The target was a bacterial PTS EIIA type-4 domain-containing protein.

Target sequence: MTGIVICHKSLAFDLIETASTILGHKEDLHGFSNEKITTEEAVTQIKSLIKTIGDPENVVFMVDLQGGNCWTIAKILTRSHSGYFVLSGVNLPMIFSFLTKKNQLSALDLIHTIEKDAHRGILLEP

Starting antibody Fv, numbered sequentially along each chain: VH: DVKLVESGGGLVKLGGSLKLSCAASGFTFSKYAMSWVRQTPEKRLELVATINKNGKPLYHPDTMKGRFTISRDNAKNTLYLQMSSLKSEDTALYYCARLSIYLGFSIDYWGQGTTLTVSS VL: DVVMTQTPLSLPVSLGDPASISCRSSQSALYSGNIYLLHWYLQKPGQSPKLLIYKASNRFSGVPDKFSGSGSGTDFTLKISRVEAEDQGVYFCSQSHVGKSTFGGGTKLEIK

In silico complex, binder last:
């Protein structure tokens, strides 16, 4: 499973670097920003990244905001490939779950697991 | 330590063929895209070909298309360049190069190179 | 086709003086956000090239902080704050796009 984080500004890169610093690796995880490029340019660049990675059968796009531009970019990429998935509302728990569990779970089980772990990382406490 | 060792260079006549090899060690070869880059007698650097980790070629310049074939054997940790229909302008030092996606698709390690000389 | 133009082609420098090398691309090096796929390599005499600066301004592992990169869009600069004898060689800029690398013509730095 390959993960591609797509966010506004530098957020994708900062999330990945934070996770990499704590976990000691960022294998199969890549960042992208929609800043200063059109949706079409972003889709072209990400298709090129996917080719360079090795045309993985499964990709999960982790985006900042559902319905936003990063989400739109990811949805366009999924239209032609049944093994590509989109998760919005990316956070550190989602990325930690991906990096720690990607080699232990099937693609479908991994996607559902990282979604659940993202929610579990959001707790209201006194 | 990352190590890239090219071999198979030599003197070849115009129109001839030659296969270059690059032995990789010190890293998980099957996880990296690789390139061949050549340095001409004028010291100019030119990309020859790029291949992804799964053995699919990503790029060949138009001047080399159909004459040069990049390939790899991940079980042997080896990168190859099959060259045919050689021309005098193919005379160069050929480097094996490892690409780093995380460093912006830069070449983070180069071999020492192997020399191809094409003579009339 | 991307064309990379380096200036100057030859750069004689007094020991201890600063040096500056310019690189201009015919096409923007922008990848995404503020990330530019513009890199600098140093080829010392008799050696293969080695990565010096990646993504315009990031020093590769083991590269001294006297080397700094800057720029955006199509115009980039490599600076050396204090030139020493071991800094002699040919400096290449390069722009990469997915599996395709284009190189400048090189700048030969020599102690005069």
């Amino acid at each position: 499973m390959t993960g591609i984080v797509i966010c506004h500004k530098s957020l994708a890169f900062d999330l990945i670097e934070t996770a990499s610093t704590i976990l000691g690796h960022k294998e199969d995880l890549h960042g992208f920003s929609n800043e200063k490029i059109t949706t079409e340019e972003a889709v072209t660049q990400i298709k090129s990244l996917i080719k360079t990675i090795g045309d993985p059968e499964n990709v999960v796009f982790m985006v900042d905001l559902q319905g936003g531009n990063c989400w739109t970019i990811a949805k366009i990429l999924t239209r032609s490939h049944s093994g590509y998935f989109v998760l919005s509302g990316v956070n550190l728990p989602m990325i930690f779950s991906f990096l720690t569990k990607k080699n232990q779970l099937s693609a479908l089980d991994l996607i559902h697991t990282i979604e659940k772990d993202a929610h579990r990382g959001i707790l209201l406490e006194p | 330590d990352v190590k890239l060792v090219e071999s198979g260079g030599g003197l070849v006549k115009l129109g001839g063929s030659l296969k270059l090899s690059c032995a990789a060690s010190g890293f998980t070869f099957s996880k990296y895209a690789m390139s061949w880059v050549r340095q001409t007698p004028e010291k100019r650097l030119e990309l020859v070909a790029t291949i992804n980790k799964n053995g699919k070629p990503l790029y060949h310049p138009d001047t080399m298309k159909g004459r040069f074939t990049i390939s790899r054997d991940n079980a042997k940790n080896t990168l190859y360049l099959q060259m045919s229909s050689l021309k005098s302008e193919d005379t160069a030092l050929y480097y094996c190069a490892r690409l780093s996606i995380y460093l912006g698709f830069s070449i983070d390690y180069w071999g020492q190179g192997t020399t191809l000389t094409v003579s009339s | 086709d991307v064309v990379m133009t380096q200036t100057p082609l030859s750069l004689p420098v007094s020991l201890g003086d600063p040096a500056s090398i310019s690189c201009r691309s015919s096409q923007s090096a922008l990848y995404s956000g503020n990330i530019y796929l513009l890199h600098w390599y140093l080829q010392k005499p008799g050696q293969s090239p080695k990565l010096l600066i990646y993504k315009a301004s990031n020093r590769f592992s083991g590269v001294p902080d006297k080397f700094s990169g800057s720029g955006s869009g199509t115009d980039f600069t490599l600076k050396i704050s204090r030139v020493e004898a071991e800094d002699q060689g040919v400096y290449f800029c390069s722009q990469s796009h997915v599996g395709k690398s284009t190189f400048g013509g090189g700048t030969k730095l020599e102690i005069k």

All structures and binding effects described here were predicted by computation, and none was measured.

## Step 1: heavy Y102T

Heavy Y102, in CDR-H3, lay against target K26 and H30 and hydrogen-bonded to the backbone of K26 and L29. The Y102T variant was expected to bind far more weakly than the running best, which was still the starting design. Threonine only grazed target K26. It kept a hydroxyl group but probably lacked the reach to bring it to the target backbone, and it offered no ring for packing.

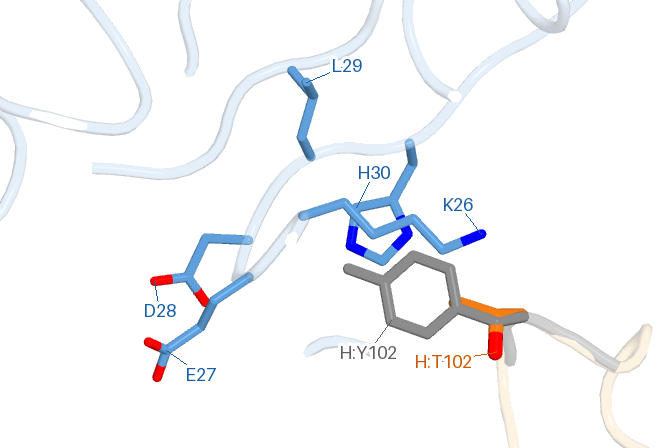
Heavy Y102T near target K26, L29 and H30, with the old side chain gray, the new one orange and target residues blue. The close-ups each come from a single predicted structure, whose polar contacts are dashed; the text follows the consensus of the predictions, so the two can differ.

## Step 2: heavy L58F + light Y31P

Heavy L58, in CDR-H2, rested against target K51 and T52, and light Y31, in CDR-L1, against target F32 and Q45. With both substitutions in place, predicted binding was far weaker than for the running best. The variant could not be placed reliably on the target. Proline may have distorted CDR-L1 while removing an aromatic contact, or phenylalanine may have crowded its site.

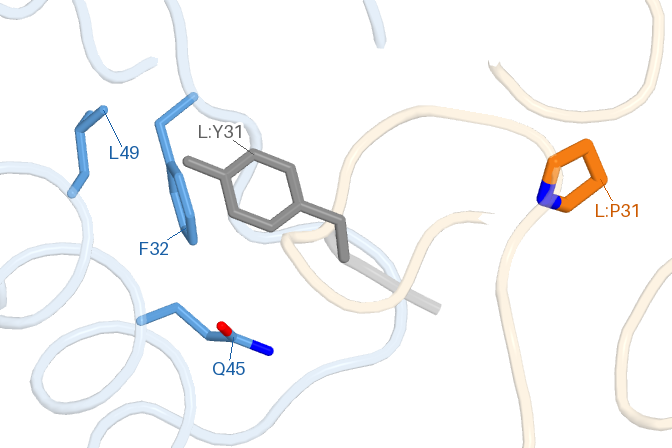
Light Y31P, superposed on the earlier design's pose, with target F32, Q45 and L49.

## Step 3: heavy N54T + light L30W

Heavy N54, in CDR-H2, contacted target G54 and hydrogen-bonded to its backbone, while light L30 lay against target K36 and I37. The computed result was a loss in affinity. Threonine kept the contact without the hydrogen bond. Tryptophan added target E35, and heavy Y102 gained a bond to the target D28 backbone, but light Y31, S32 and G33 lost interactions with target Q45, S33 and E35, respectively. The large indole may have displaced CDR-L1, although neither substitution was tested alone.

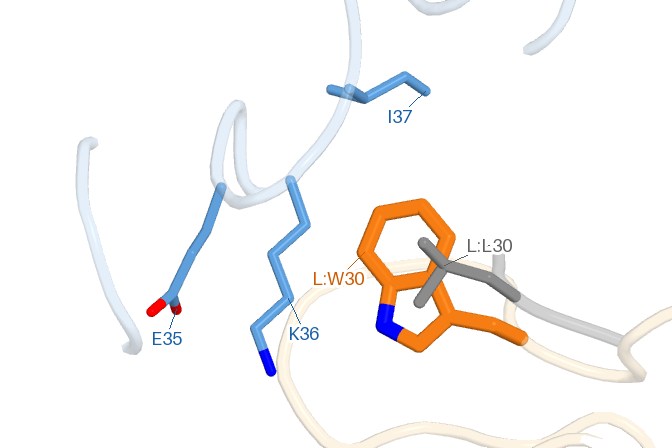
Light L30W with target E35, K36 and I37.

## Step 4: heavy K56R + light G99M

Heavy K56, in CDR-H2, formed a salt bridge with target D55, and light G99, in CDR-L3, was only marginally in contact with target T52. The variant was expected to bind about as tightly as the running best and was not retained. Arginine preserved the salt bridge, and methionine settled against target T52. Heavy K53 reached target G54 and light H97 hydrogen-bonded to target Q45, but light V98 left target S48. Keeping the positive charge appeared to be tolerated, and the other changes may have offset one another.

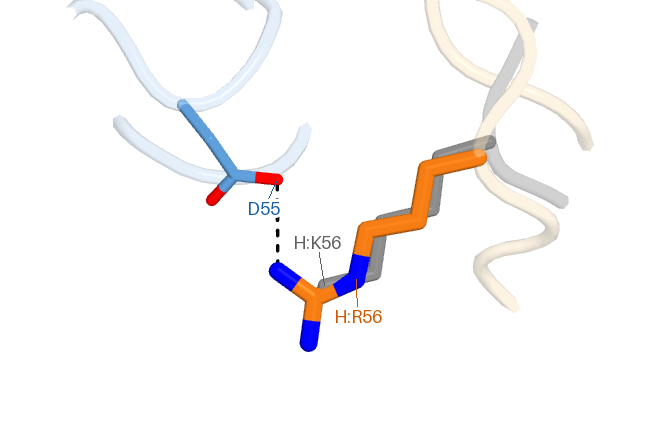
Heavy K56R with target D55.

## Step 5: heavy I101Y

Heavy I101, in CDR-H3, made nonpolar contacts with target T52 and I53. With I101Y in place, modelled binding was far weaker than for the running best. No dependable binding geometry emerged. A long, rigid aromatic side chain probably did not fit the space that the compact isoleucine occupied beside the target helix.

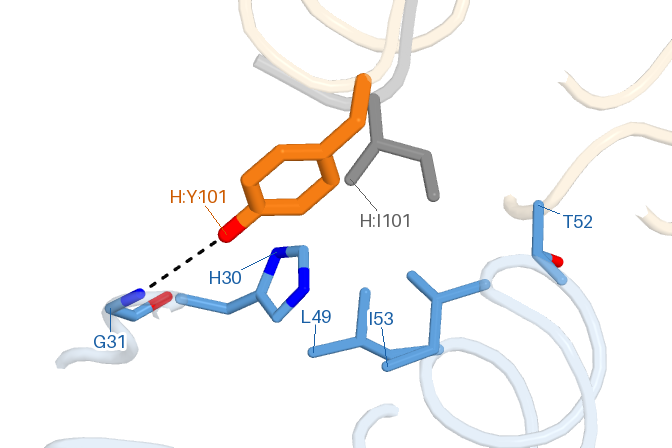
Heavy I101Y with target H30, L49, T52 and I53.

## Step 6: heavy I101P

The same isoleucine, beside target T52 and I53, was next replaced with proline. The prediction was a loss in affinity, though smaller than with tyrosine. Proline contacted target H30 instead, and light L30 and Y31 lost target K36 and Q45. New heavy-chain interactions with target E27, D28 and G54 did not compensate. Together, the two variants suggested that this site needed the shape of isoleucine as well as a hydrophobic surface.

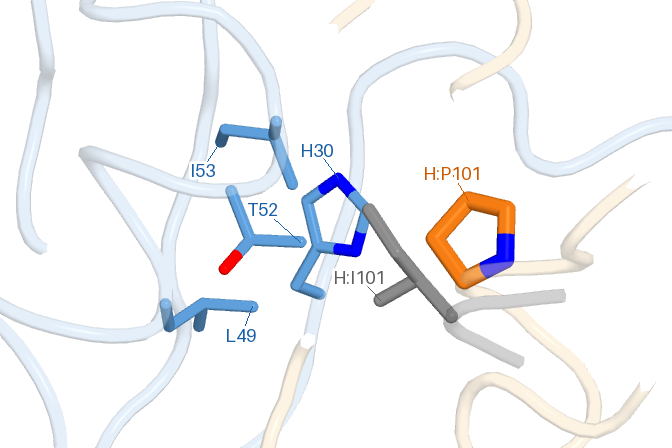
Heavy I101P with target H30, L49, T52 and I53.

## Step 7: heavy A33L + light G33A

Heavy A33, in CDR-H1, lay at the edge of contact with target T52, and light G33 made a main-chain hydrogen bond with target E35. This variant was expected to bind more weakly than the running best. Leucine reached target T52, but heavy I101 lost that residue, heavy F105 lost target L49, and light L30 lost target K36. The new alanine only brushed the target, without the hydrogen bond. Either added side chain could have disturbed a close fit.

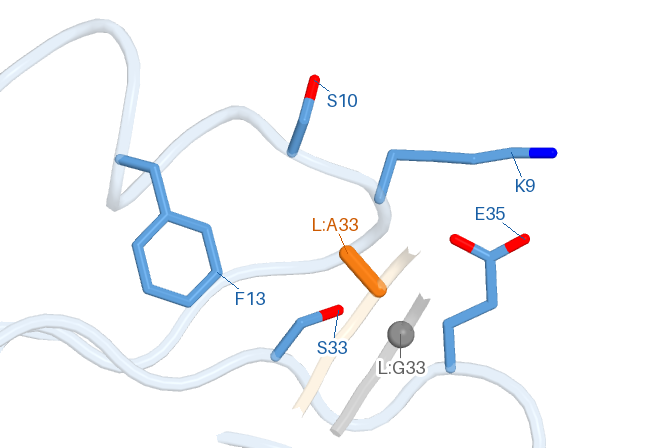
Light G33A with target K9, F13, S33 and E35.

## Step 8: heavy K56W + light S32D

Heavy K56 was paired with target D55, while light S32, in CDR-L1, contacted target F32 and S33 and hydrogen-bonded to the S33 backbone. With these substitutions, predicted binding was far weaker than for the running best. The position of the antibody on the target was uncertain. Tryptophan could not form the salt bridge, and aspartate would have brought negative charge near target F32 and E35. Either could have accounted for the loss.

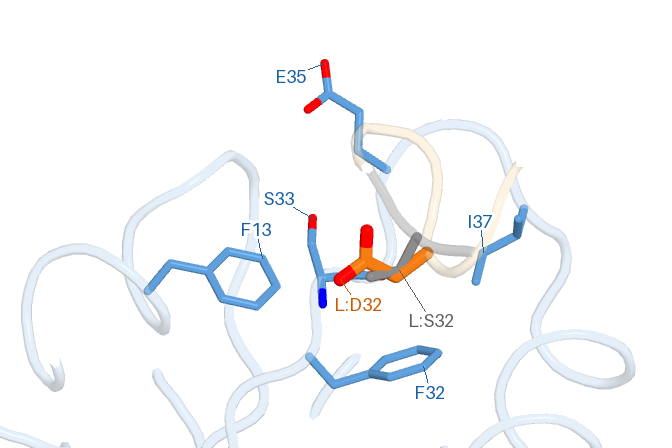
Light S32D, superposed on the earlier design's pose, with target F13, F32, S33, E35 and I37.

## Step 9: light S32Y

Light S32, beside target F32 and S33, was replaced with tyrosine. The calculation indicated a large loss in affinity. The ring extended to target F13 and I37, but the hydrogen bond disappeared, and light L30 and I35 lost target K36 and F13, respectively. Tyrosine apparently made its wider contacts at the expense of its neighbors, suggesting little room at this position.

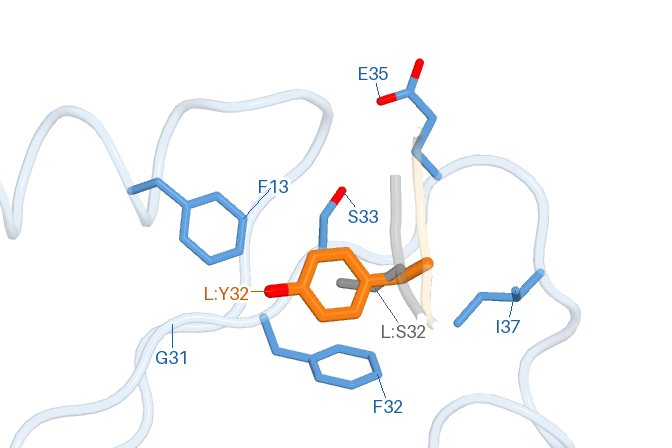
Light S32Y with target F13, F32, S33 and I37.

## Step 10: heavy N54V + light S32A

Heavy N54 and light S32 were hydrogen-bonded to the backbone of target G54 and S33, respectively, and S32 also contacted target F32. The variant was expected to bind more tightly than the running best, and it took over that role. Valine stayed against target G54 without the hydrogen bond. Alanine remained beside target F32, and its main chain bonded to target Q45 and the S33 backbone, although light G33 and N34 lost their bonds to target E35 and K36. A small nonpolar residue may have suited this confined site, but the gain could not be assigned to either substitution.

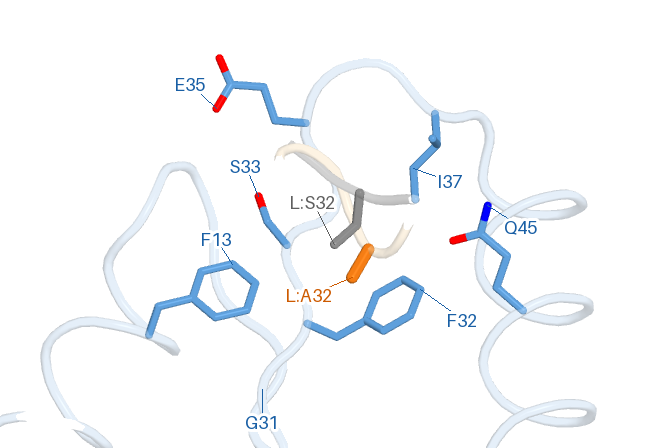
Light S32A with target F32, S33, I37 and Q45.

## Step 11: heavy F105V + light Y31W

Heavy F105, in CDR-H3, covered target L49 and T52, and light Y31 lay against target F32 and Q45. With this pair in place, computed binding was weaker than for the running best. Valine retained only target T52, whereas tryptophan kept the tyrosine's partners and added target L49. Light A32 lost its bond to target S33. The larger light-chain ring seemingly did not make up for the smaller heavy-chain residue, though it may have carried a cost of its own.

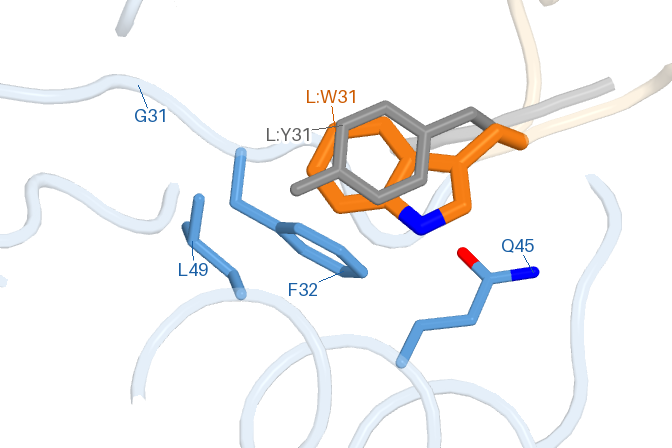
Light Y31W with target F32, Q45 and L49.

## Step 12: heavy L99I

Heavy L99, in CDR-H3, had no persistent contact with the target. The prediction for L99I was no real difference in affinity, and the running best was unchanged. Isoleucine also stayed clear of the target, so exchanging similar hydrophobic side chains here probably left the interface undisturbed.

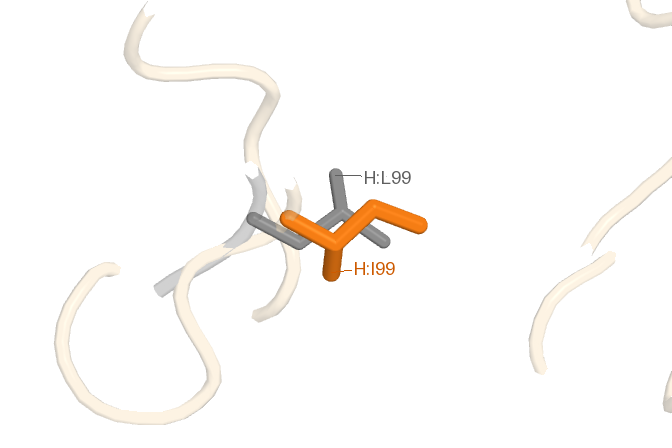
Heavy L99I, with no target residue close enough to be drawn.

## Step 13: heavy K53R + light V98Q

Heavy K53, in CDR-H2, lay against target I53, and light V98, in CDR-L3, against target S48. The variant was expected to bind more tightly and became the running best. Arginine kept the I53 contact, while glutamine only skimmed target T44, Q45 and S48. Heavy I101 gained target H30 and L49, and light A32 gained target I37 but lost its hydrogen bonds. The substituted residues' own contacts did not explain the gain, which may have come from closer seating of CDR-H3.

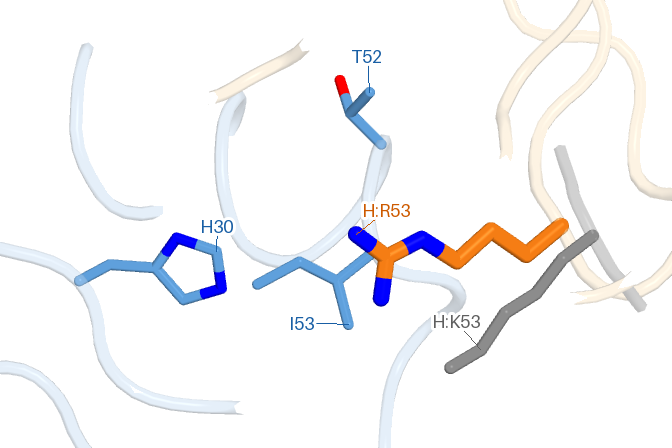
Heavy K53R with target H30, T52 and I53.

## Step 14: light Y31I

Light Y31 still rested against target F32 and Q45. With Y31I in place, predicted binding was far weaker than for the running best. No reliable complex was obtained. This single substitution suggested that a branched aliphatic group could not replace the flat ring, consistent with tryptophan having kept those contacts in step 11.

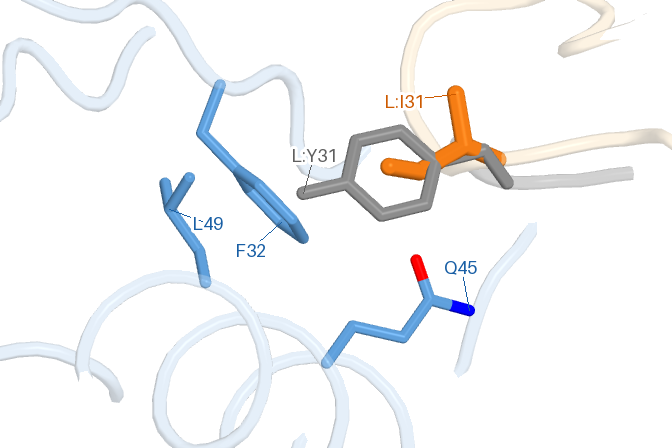
Light Y31I with target F32, Q45 and L49.

## Step 15: heavy I101M + light Y31M

Heavy I101 now contacted target H30, L49, T52 and I53, and light Y31 contacted target F32 and Q45. The modelled effect was a large loss in affinity. The binding arrangement could not be resolved. Flexible methionine probably reproduced neither the branched shape nor the aromatic face, although the two effects were not separated.

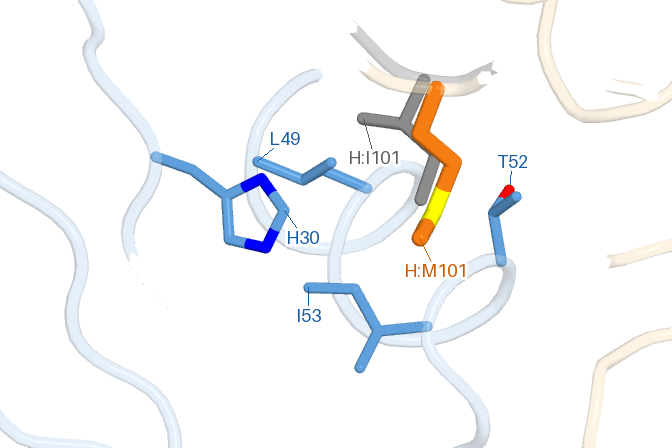
Heavy I101M with target H30, L49, T52 and I53.

## Step 16: heavy A33L + heavy N52P

Heavy A33 was barely within reach of target T52. Heavy N52, in CDR-H2, hydrogen-bonded to the target K51 backbone and contacted target T52 and G54. The variant was expected to bind far more weakly than the running best. Its placement on the target was unreliable. Proline could not donate that hydrogen bond and may have reshaped the loop, while leucine, also present in step 7, may have added crowding.

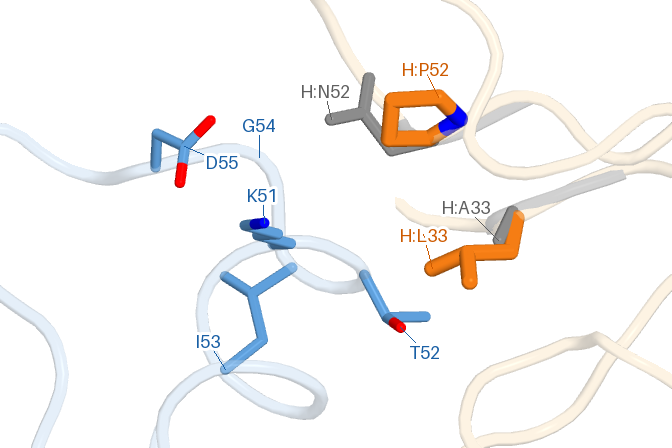
Heavy N52P and A33L, superposed on the earlier design's pose, with target K51, T52, I53, G54 and D55.

## Step 17: light H97Q

Light H97, in CDR-L3, made only glancing contact with target Q45. With H97Q in place, predicted binding was stronger, and the variant became the running best. Glutamine hydrogen-bonded to target Q45. Histidine had done so in step 4 without a net gain, so the flexible amide may have offered better geometry for this bond.

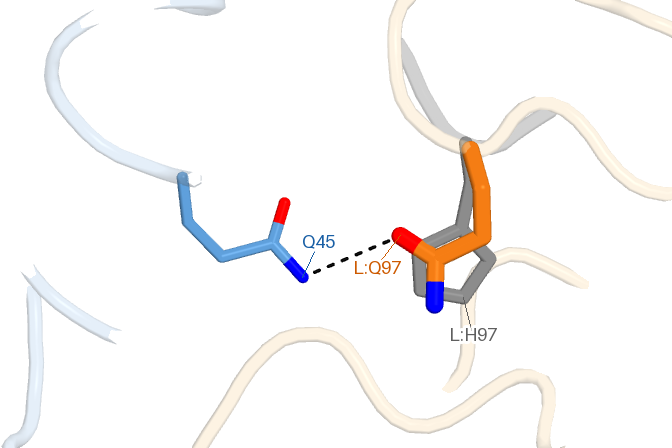
Light H97Q with target Q45.

## Overall best design and target preferences

The best design carried heavy K53R + N54V and light S32A + H97Q + V98Q. It was predicted to bind far more tightly than the starting design, with a confidently modelled interface.

Final sequence: VH: DVKLVESGGGLVKLGGSLKLSCAASGFTFSKYAMSWVRQTPEKRLELVATINRVGKPLYHPDTMKGRFTISRDNAKNTLYLQMSSLKSEDTALYYCARLSIYLGFSIDYWGQGTTLTVSS VL: DVVMTQTPLSLPVSLGDPASISCRSSQSALYAGNIYLLHWYLQKPGQSPKLLIYKASNRFSGVPDKFSGSGSGTDFTLKISRVEAEDQGVYFCSQSQQGKSTFGGGTKLEIK

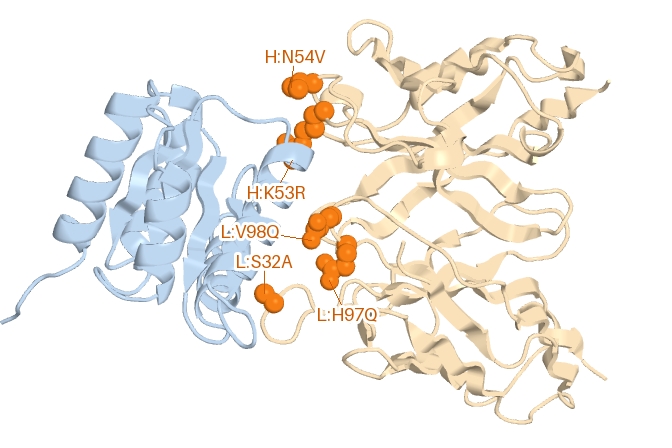
The whole final complex, with the target pale blue, the binder pale orange and side chains that differ from the start as orange spheres.

The predictions favored a branched hydrophobic residue at heavy 101, where isoleucine met target H30, L49, T52 and I53, and tyrosine at both heavy 102, reaching the target K26 and L29 backbone, and light 31, against target F32 and Q45. They also favored a small residue at light 32 and glutamine at light 97, bonded to target Q45. Heavy R53, heavy V54 and light Q98 were supported only in combination.

Other retained features were less directly tested. Heavy K31 and K56 supplied positive charges for target E27 and D55, heavy N52 bonded to the target K51 backbone, and light G33 and N34 again bonded to target E35 and K36. Heavy L58 and F105 and light L30 and I35 provided hydrophobic contacts.

The predictions argued against shortening heavy Y102, removing the ring at light 31, placing tyrosine or proline at heavy 101, and adding bulk at light 32. Paired substitutions also cautioned against enlarging heavy A33 or light L30 and G33, shrinking heavy F105, introducing proline at heavy 52, or removing the charge at heavy 56. Overall, they favored close fit over larger side chains that gained contacts while their neighbors lost them.